The target is a DUF3060 domain-containing protein from Xanthomonadales.

Target sequence: MSLLLRTSLLLALGALPFAVPAAKNSSVAEEAGQKMTVSQEGADVVHFCAELEDVSFVGSGNRIEANGPCRSVSIVGSDNSAVLMVQPERVSVDGNNNQVHWIPSDRPKPAITVNGRGNAVDRRKDE

Starting binder sequence: EEARRRYVRITFRVLPDGELEAIIAGRRFRLRFLPPSRERFRAAFPPFRERLKEAGYRALAMTYVKPR

Modelled complex:
Amino acid sequence: MSLLLRTSLLLALGALPFAVPAAKNSSVAEEAGQKMTVSQEGADVVHFCAELEDVSFVGSGNRIEANGPCRSVSIVGSDNSAVLMVQPERVSVDGNNNQVHWIPSDRPKPAITVNGRGNAVDRRKDE
Amino acid sequence: EEARRRYVRITFRVLPDGELEAIIAGRRFRLRFLPPSRERFRAAFPPFRERLKEAGYRALAMTYVKPR
């Protein structure tokens, strides 16, 4: 039965063409990124960004892993821990006692904005 | 129509009773199987994303949520 449930998940997604909201008929401006908000409290979160996504993680007490090429990452709240697996262009933190680290790469250093107390926002050090 | 498939968001949430809820385009689906671990979700994402692309979902953001 578990194999059928996994298959059913894929089939359910393919069988819901009317459940997919119509994308906004925006001009073909590819620079218009996708704004995403993930609101959670006290949760383990794994997020995969769409291309050019600006993601905001809102809430407190979350353990966050962000994957894929997120254009910008925003943490709003307190007591969050985030690892950014792909270095973004911008990191923003607003709140208290947040820990945000990105995996270093050859990309330019992110633009960083930090508001509040007890926040640590830096690249992850080896070893 | 093509613009309609540009961005899709799918959220998988582990519910308090241990079941999995999928949220696709604002609609909720309760899945009756054991929730995957964080690690299994991460490993399954690339092939799952490719299958959705074959079904016409071109820009895909996915979120796994497990309350601690």

Every structure and binding outcome here is a prediction from a modelled interface, not a measurement.

## Mutant 1: positions 5 and 40

Do R to I at position 5 and R to N at position 40 make the binder less effective? No, it is predicted to be equally effective. Binder position 5 makes no lasting contact either way, and N40 removes a like-charge approach to target R6 without adding anything. The starting design remains the reference, the best design so far.

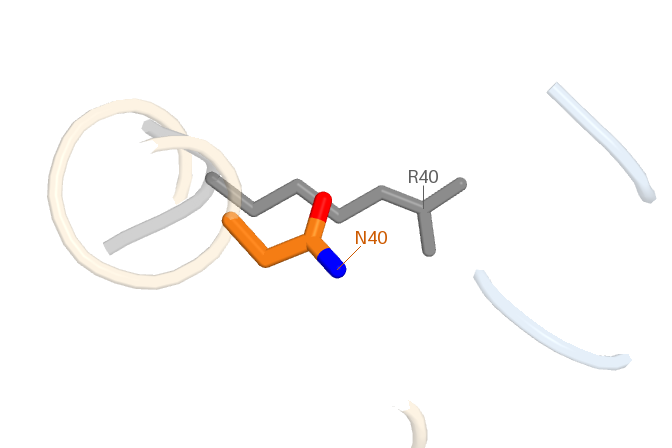
R to N at position 40, with the old binder laid onto the new pose: old side chain gray, new orange, and no target residues (otherwise blue) close enough to draw. Throughout, dashed lines are the polar contacts of just the one model drawn; the text counts only contacts that most of the models share.

## Mutant 2: position 59

Does A to L at position 59 make the binder stick better? Yes, predicted binding improves. The longer side chain on the binder's fourth strand just reaches target A50 and E51. The binder also settles differently, bringing its F29, F33 and Y57 against target A19, A12 and P21, so the benefit may be indirect. This becomes the reference.

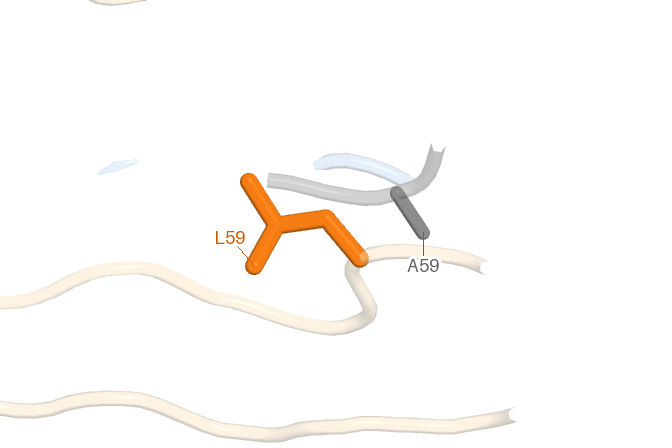
A to L at position 59, with no target residue close enough to draw.

## Mutant 3: position 49

Is R to L at position 49 a downgrade? Yes, a large predicted downgrade. R49, on the binder's helix, hydrogen-bonds to the backbone of target A50. Leucine cannot make that bond and loses contact, which probably removes an anchor. The reference stands.

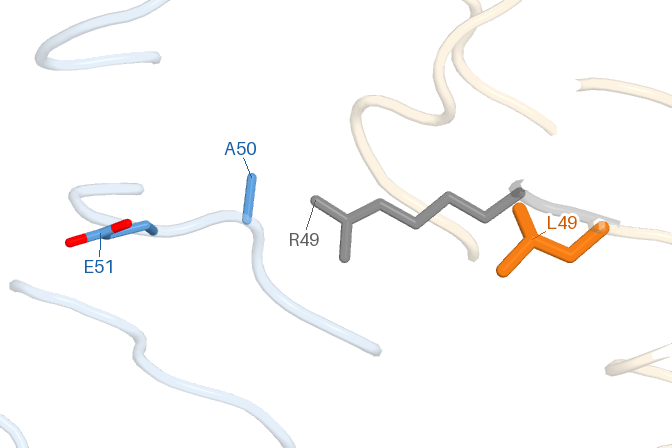
R to L at position 49, with target A50 and E51.

## Mutant 4: position 40

Does the binder bind better with R to E at position 40? No, about the same in the model. Binder R40 only grazes target R6 and L9, and glutamate finds no salt bridge to R6. Charge here seems to matter little, and the reference stays.

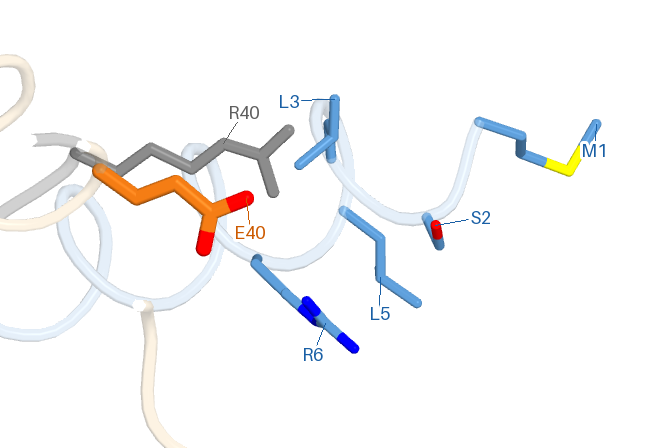
R to E at position 40, with target M1, S2, L3, L5 and R6.

## Mutant 5: positions 60 and 68

Are L to E at position 60 and R to H at position 68 harmful or helpful? Harmful, the prediction suggests. Binder E60 keeps its backbone bond to target A50 but gives up leucine's packing against target M36, E51 and E53. Binder H68 trades a salt bridge with target D44 for hydrogen bonds, and the binder moves. Either mutation could be responsible, and neither is kept.

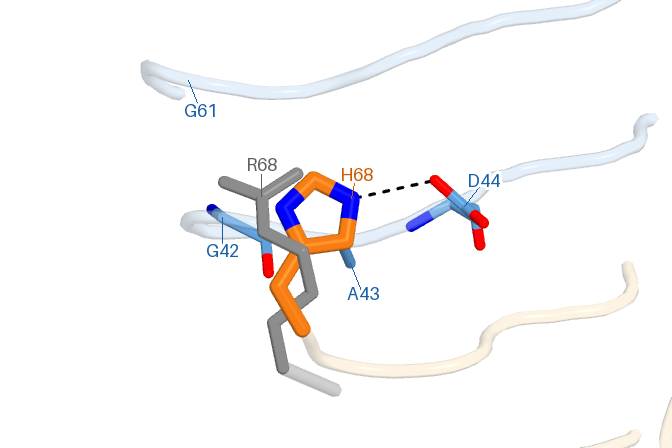
R to H at position 68, with the old binder laid onto the new pose, beside target G42, A43, D44 and G61.

## Mutant 6: position 31

Does L to A at position 31 make the binder less effective? Yes, it is predicted to be less effective. L31, on the binder's third strand, brushes target A12 and L16, whereas alanine only skims target S8. Binder F12 and F33 also lose contact with that helix, so leucine may support a wider hydrophobic patch. L31 stays.

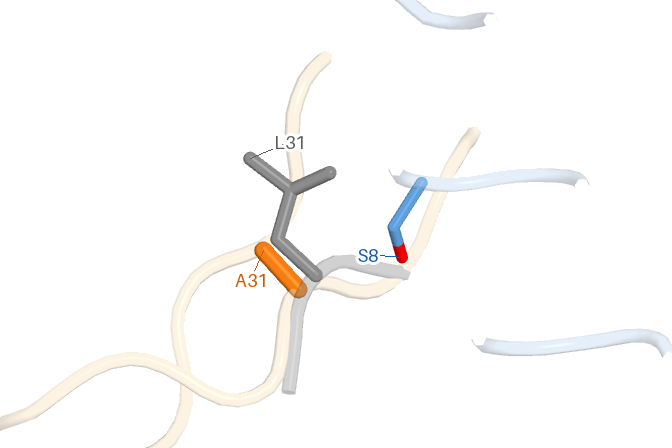
L to A at position 31, with the old binder laid onto the new pose, beside target S8.

## Mutant 7: positions 7 and 61

Do Y to P at position 7 and A to S at position 61 make the binder stick better? Yes, modelled binding improves. Binder P7 gives up faint contacts with target V28 and E30. On the binder's fifth strand, A61 rests against target M36, while S61 lightly touches it along with H47, F48, A50 and E53. The binder repositions, and its R9 gains a salt bridge to target E53. The credit cannot be divided, and both mutations enter the reference.

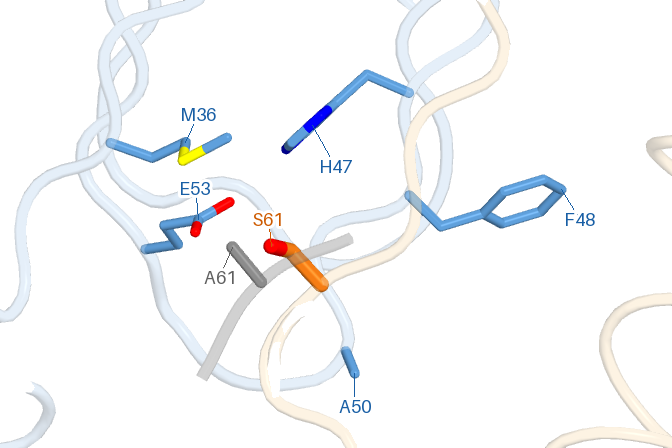
A to S at position 61, with target M36, H47, F48, A50 and E53.

## Mutant 8: position 55

Should A to R at position 55 count as a downgrade? No, it is predicted to be a lateral move. Arginine reaches from the binder's helix to target L13, which alanine does not, but a hydrophobic neighbour offers its charge no partner. The reference is unchanged.

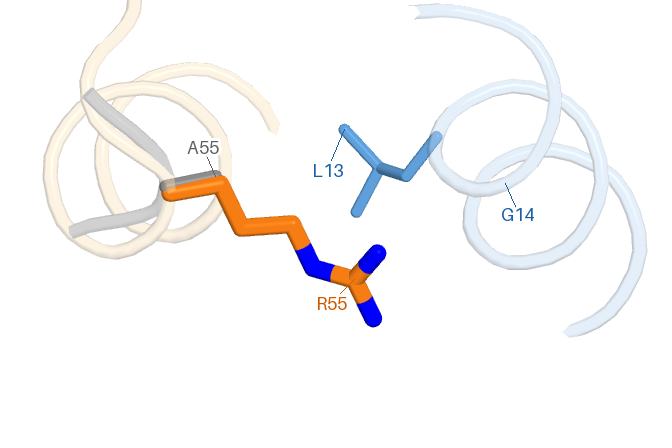
A to R at position 55, with target L13 and G14.

## Mutant 9: positions 51 and 62

Does the binder bind better with R to E at position 51 and M to F at position 62? No, predicted binding is worse. Binder E51 swaps contact with target L13 for a salt bridge to target R6. Binder F62 keeps methionine's backbone bond and packing with target F48. These contacts do not explain the decline, and the pair is dropped.

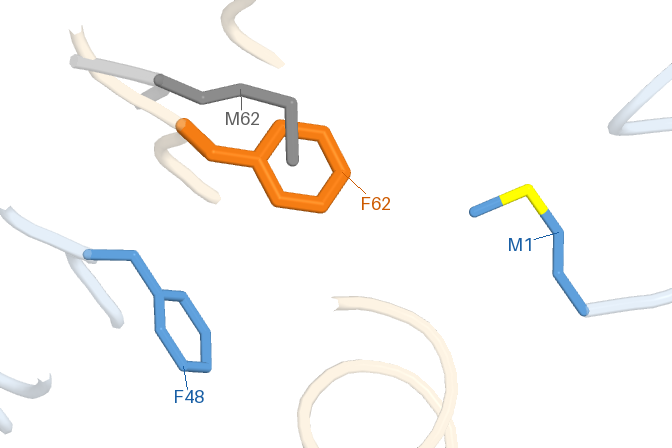
M to F at position 62, with target M1 and F48.

## Mutant 10: positions 61 and 68

Are S to R at position 61 and R to T at position 68 harmful or helpful? Very harmful, according to the model. Binder T68 retains the backbone bond to target G42. Binder R61 forms a salt bridge with target E53, but binder R9 loses its own as the binder moves. Arginine may be too bulky for serine's place, though the mutations are not separated. Neither is kept.

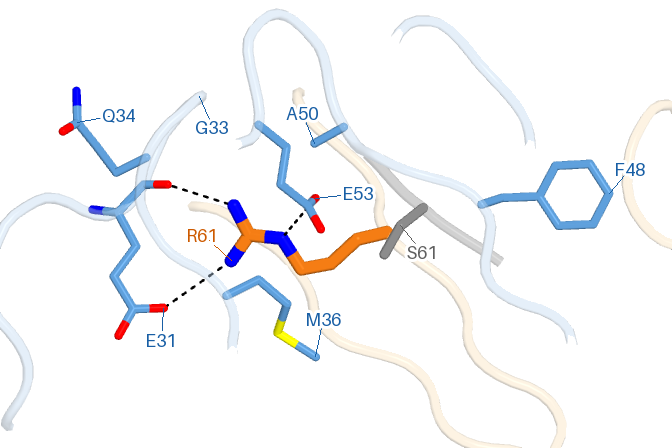
S to R at position 61, with target E31, G33, Q34, M36, F48, A50 and E53.

## Mutant 11: position 61

Does S to G at position 61 make the binder less effective? Yes, it is predicted to be far less effective. The model cannot place this mutant reliably, so no new contacts can be read. Glycine removes the side chain and may loosen the binder strand that pairs with the target. S61 stays.

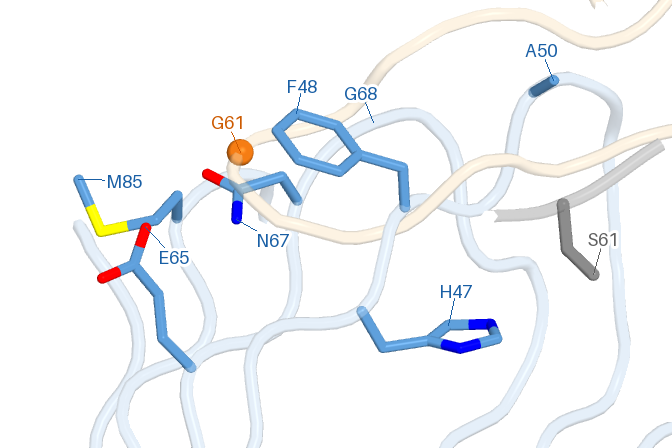
S to G at position 61, with the mutant laid onto the earlier pose, beside target H47, F48, A50, E65, N67, G68 and M85.

## Mutant 12: positions 33 and 45

Do F to Q at position 33 and F to D at position 45 make the binder stick better? No, predicted binding is much worse. Binder F33 lies against target T7, S8 and L11, and binder F45 against target F48. Both polar replacements lose contact and the binder shifts, plausibly for want of hydrophobic packing. The reference holds.

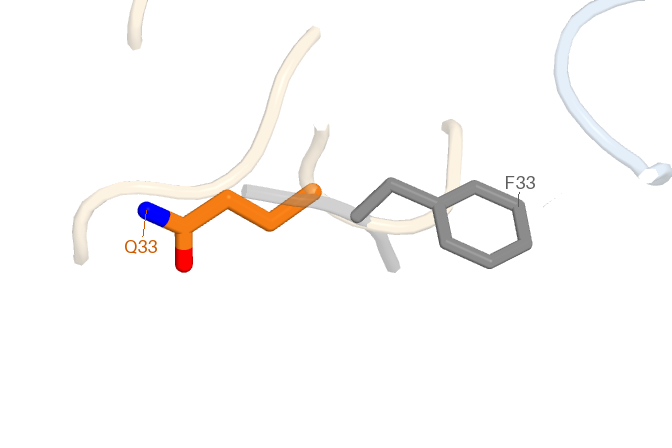
F to Q at position 33, with the old binder laid onto the new pose and no target residue close enough to draw.

## Mutant 13: positions 33 and 48

Are F to N at position 33 and F to V at position 48 a downgrade? No, essentially a lateral move in the prediction. Binder N33 also loses contact, while binder V48 keeps target L13 but releases L9. Since F33 appears dispensable, the loss of binder F45 becomes the likelier cause in mutant 12. The reference stays.

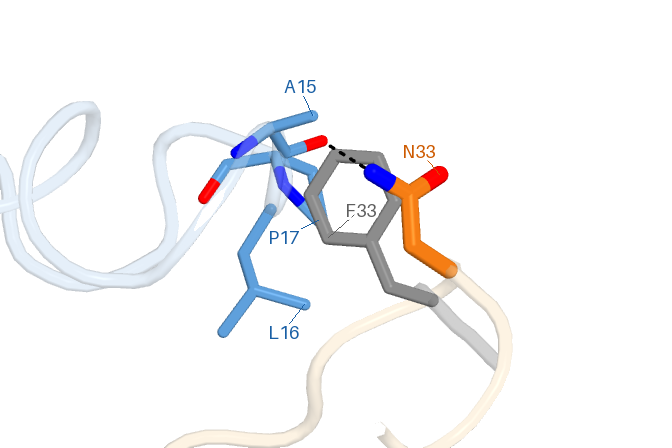
F to N at position 33, with the old binder laid onto the new pose, beside target A15, L16 and P17.

## Mutant 14: positions 36 and 66

Does the binder bind better with P to L at position 36 and K to A at position 66? Yes, better in the model. Binder L36, in a loop, touches target L5 more lightly than proline does, and binder A66 keeps the backbone bond to target D44. The gains lie elsewhere: binder L34, R38 and F45 now press against target L4, D44 and A50. Which mutation helps is unclear, and both join the reference.

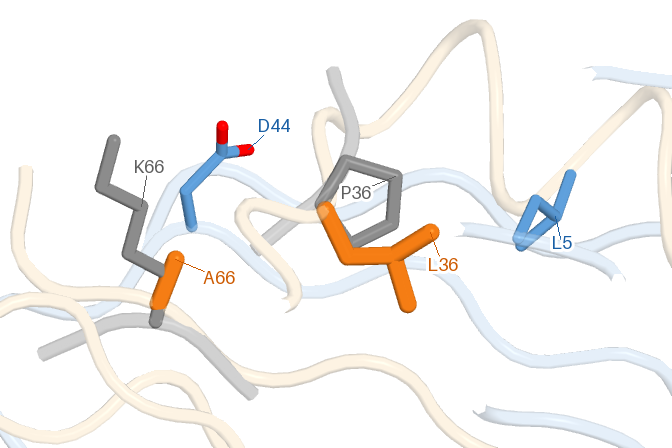
K to A at position 66 and P to L at position 36, with target L5 and D44.

## Mutant 15: positions 47 and 51

Are P to L at position 47 and R to E at position 51 harmful or helpful? Neither, the model suggests. Binder L47 meets target M1 as proline does, and binder E51 exchanges light contact with target L10 and L13 for the salt bridge to R6. E51 thus seems tolerable, casting tentative suspicion on F62 in mutant 9. The reference is retained.

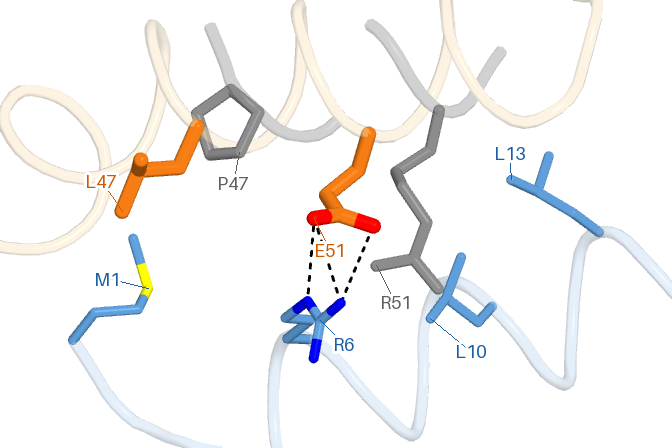
R to E at position 51 and P to L at position 47, with target M1, R6, L10 and L13.

## Mutant 16: positions 61 and 67

Do S to K at position 61 and P to Q at position 67 make the binder less effective? Yes, far less effective by prediction. Binder K61 grazes target M36, T37, V38 and H47, and position 67 stays peripheral, near target G42. The salt bridge from binder R9 to target E53 disappears again. A long, positive residue at 61 is the likelier cause, though it is not tested alone. Neither mutation is kept.

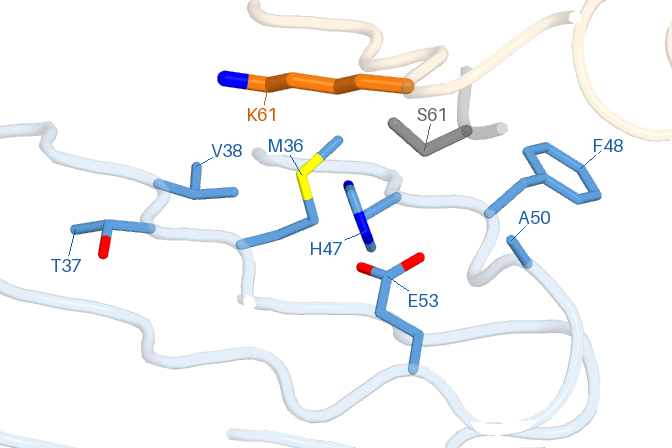
S to K at position 61, with target M36, T37, V38, H47, F48, A50 and E53.

## Mutant 17: positions 58 and 61

Do R to K at position 58 and S to G at position 61 make the binder stick better? No, predicted binding is much worse. Binder K58 loses arginine's salt bridge to target E51, binder G61 loses touch with target M36 and H47, and the binder moves. Glycine alone is very damaging in mutant 11, so lysine's share is unknown. The reference stands.

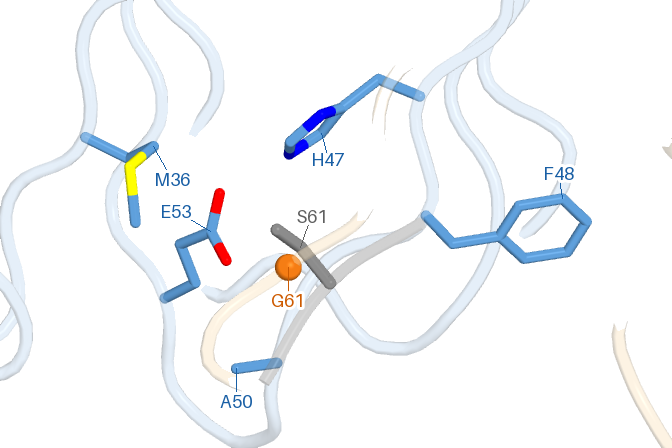
S to G at position 61, with target M36, H47, F48, A50 and E53.

## What the target wants

Mutant 14 is the overall best, with a confidently modelled interface and predicted binding far better than at the start. It carries P7, L36, L59, S61 and A66.

Final binder sequence: EEARRRPVRITFRVLPDGELEAIIAGRRFRLRFLPLSRERFRAAFPPFRERLKEAGYRLLSMTYVAPR

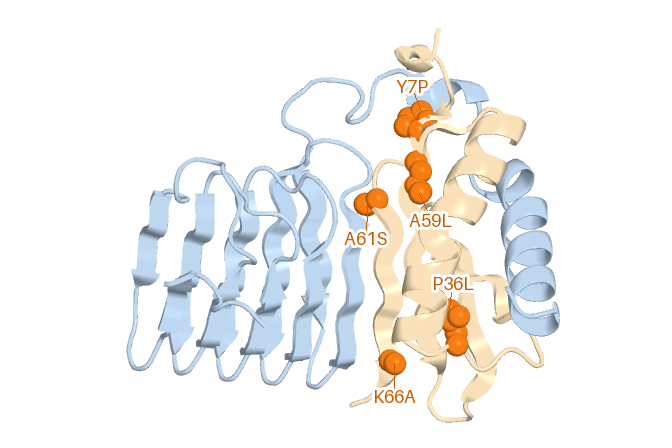
The final complex, with the target pale blue, the binder pale orange and side chains that differ from the start as orange spheres.

The predictions favor a binder whose positions 60, 62, 64, 66 and 68 form backbone hydrogen bonds along the target from E51 to G42. Within that stretch, binder position 61 suits a small side chain, serine in the best design. Glycine, lysine and arginine there all accompany large predicted losses.

They also favor hydrophobic side chains beside this pairing: binder F41 and F45 against target F48, and binder L59 against target A50. Binder I24, F29, L31 and L52 cover the target's hydrophobic helix, where shrinking L31 to alanine is unfavorable.

Among polar contacts, binder R49's bond to the backbone of target A50 has the clearest support. The best design also pairs binder R9 with target E53, R58 with target E51, and R38 and R42 with target E65, though none of these is tested alone. The predictions favor preserving these contacts and avoiding acidic replacements for binder F45 and L60, while new charges at binder positions 40, 51 and 55 show no benefit.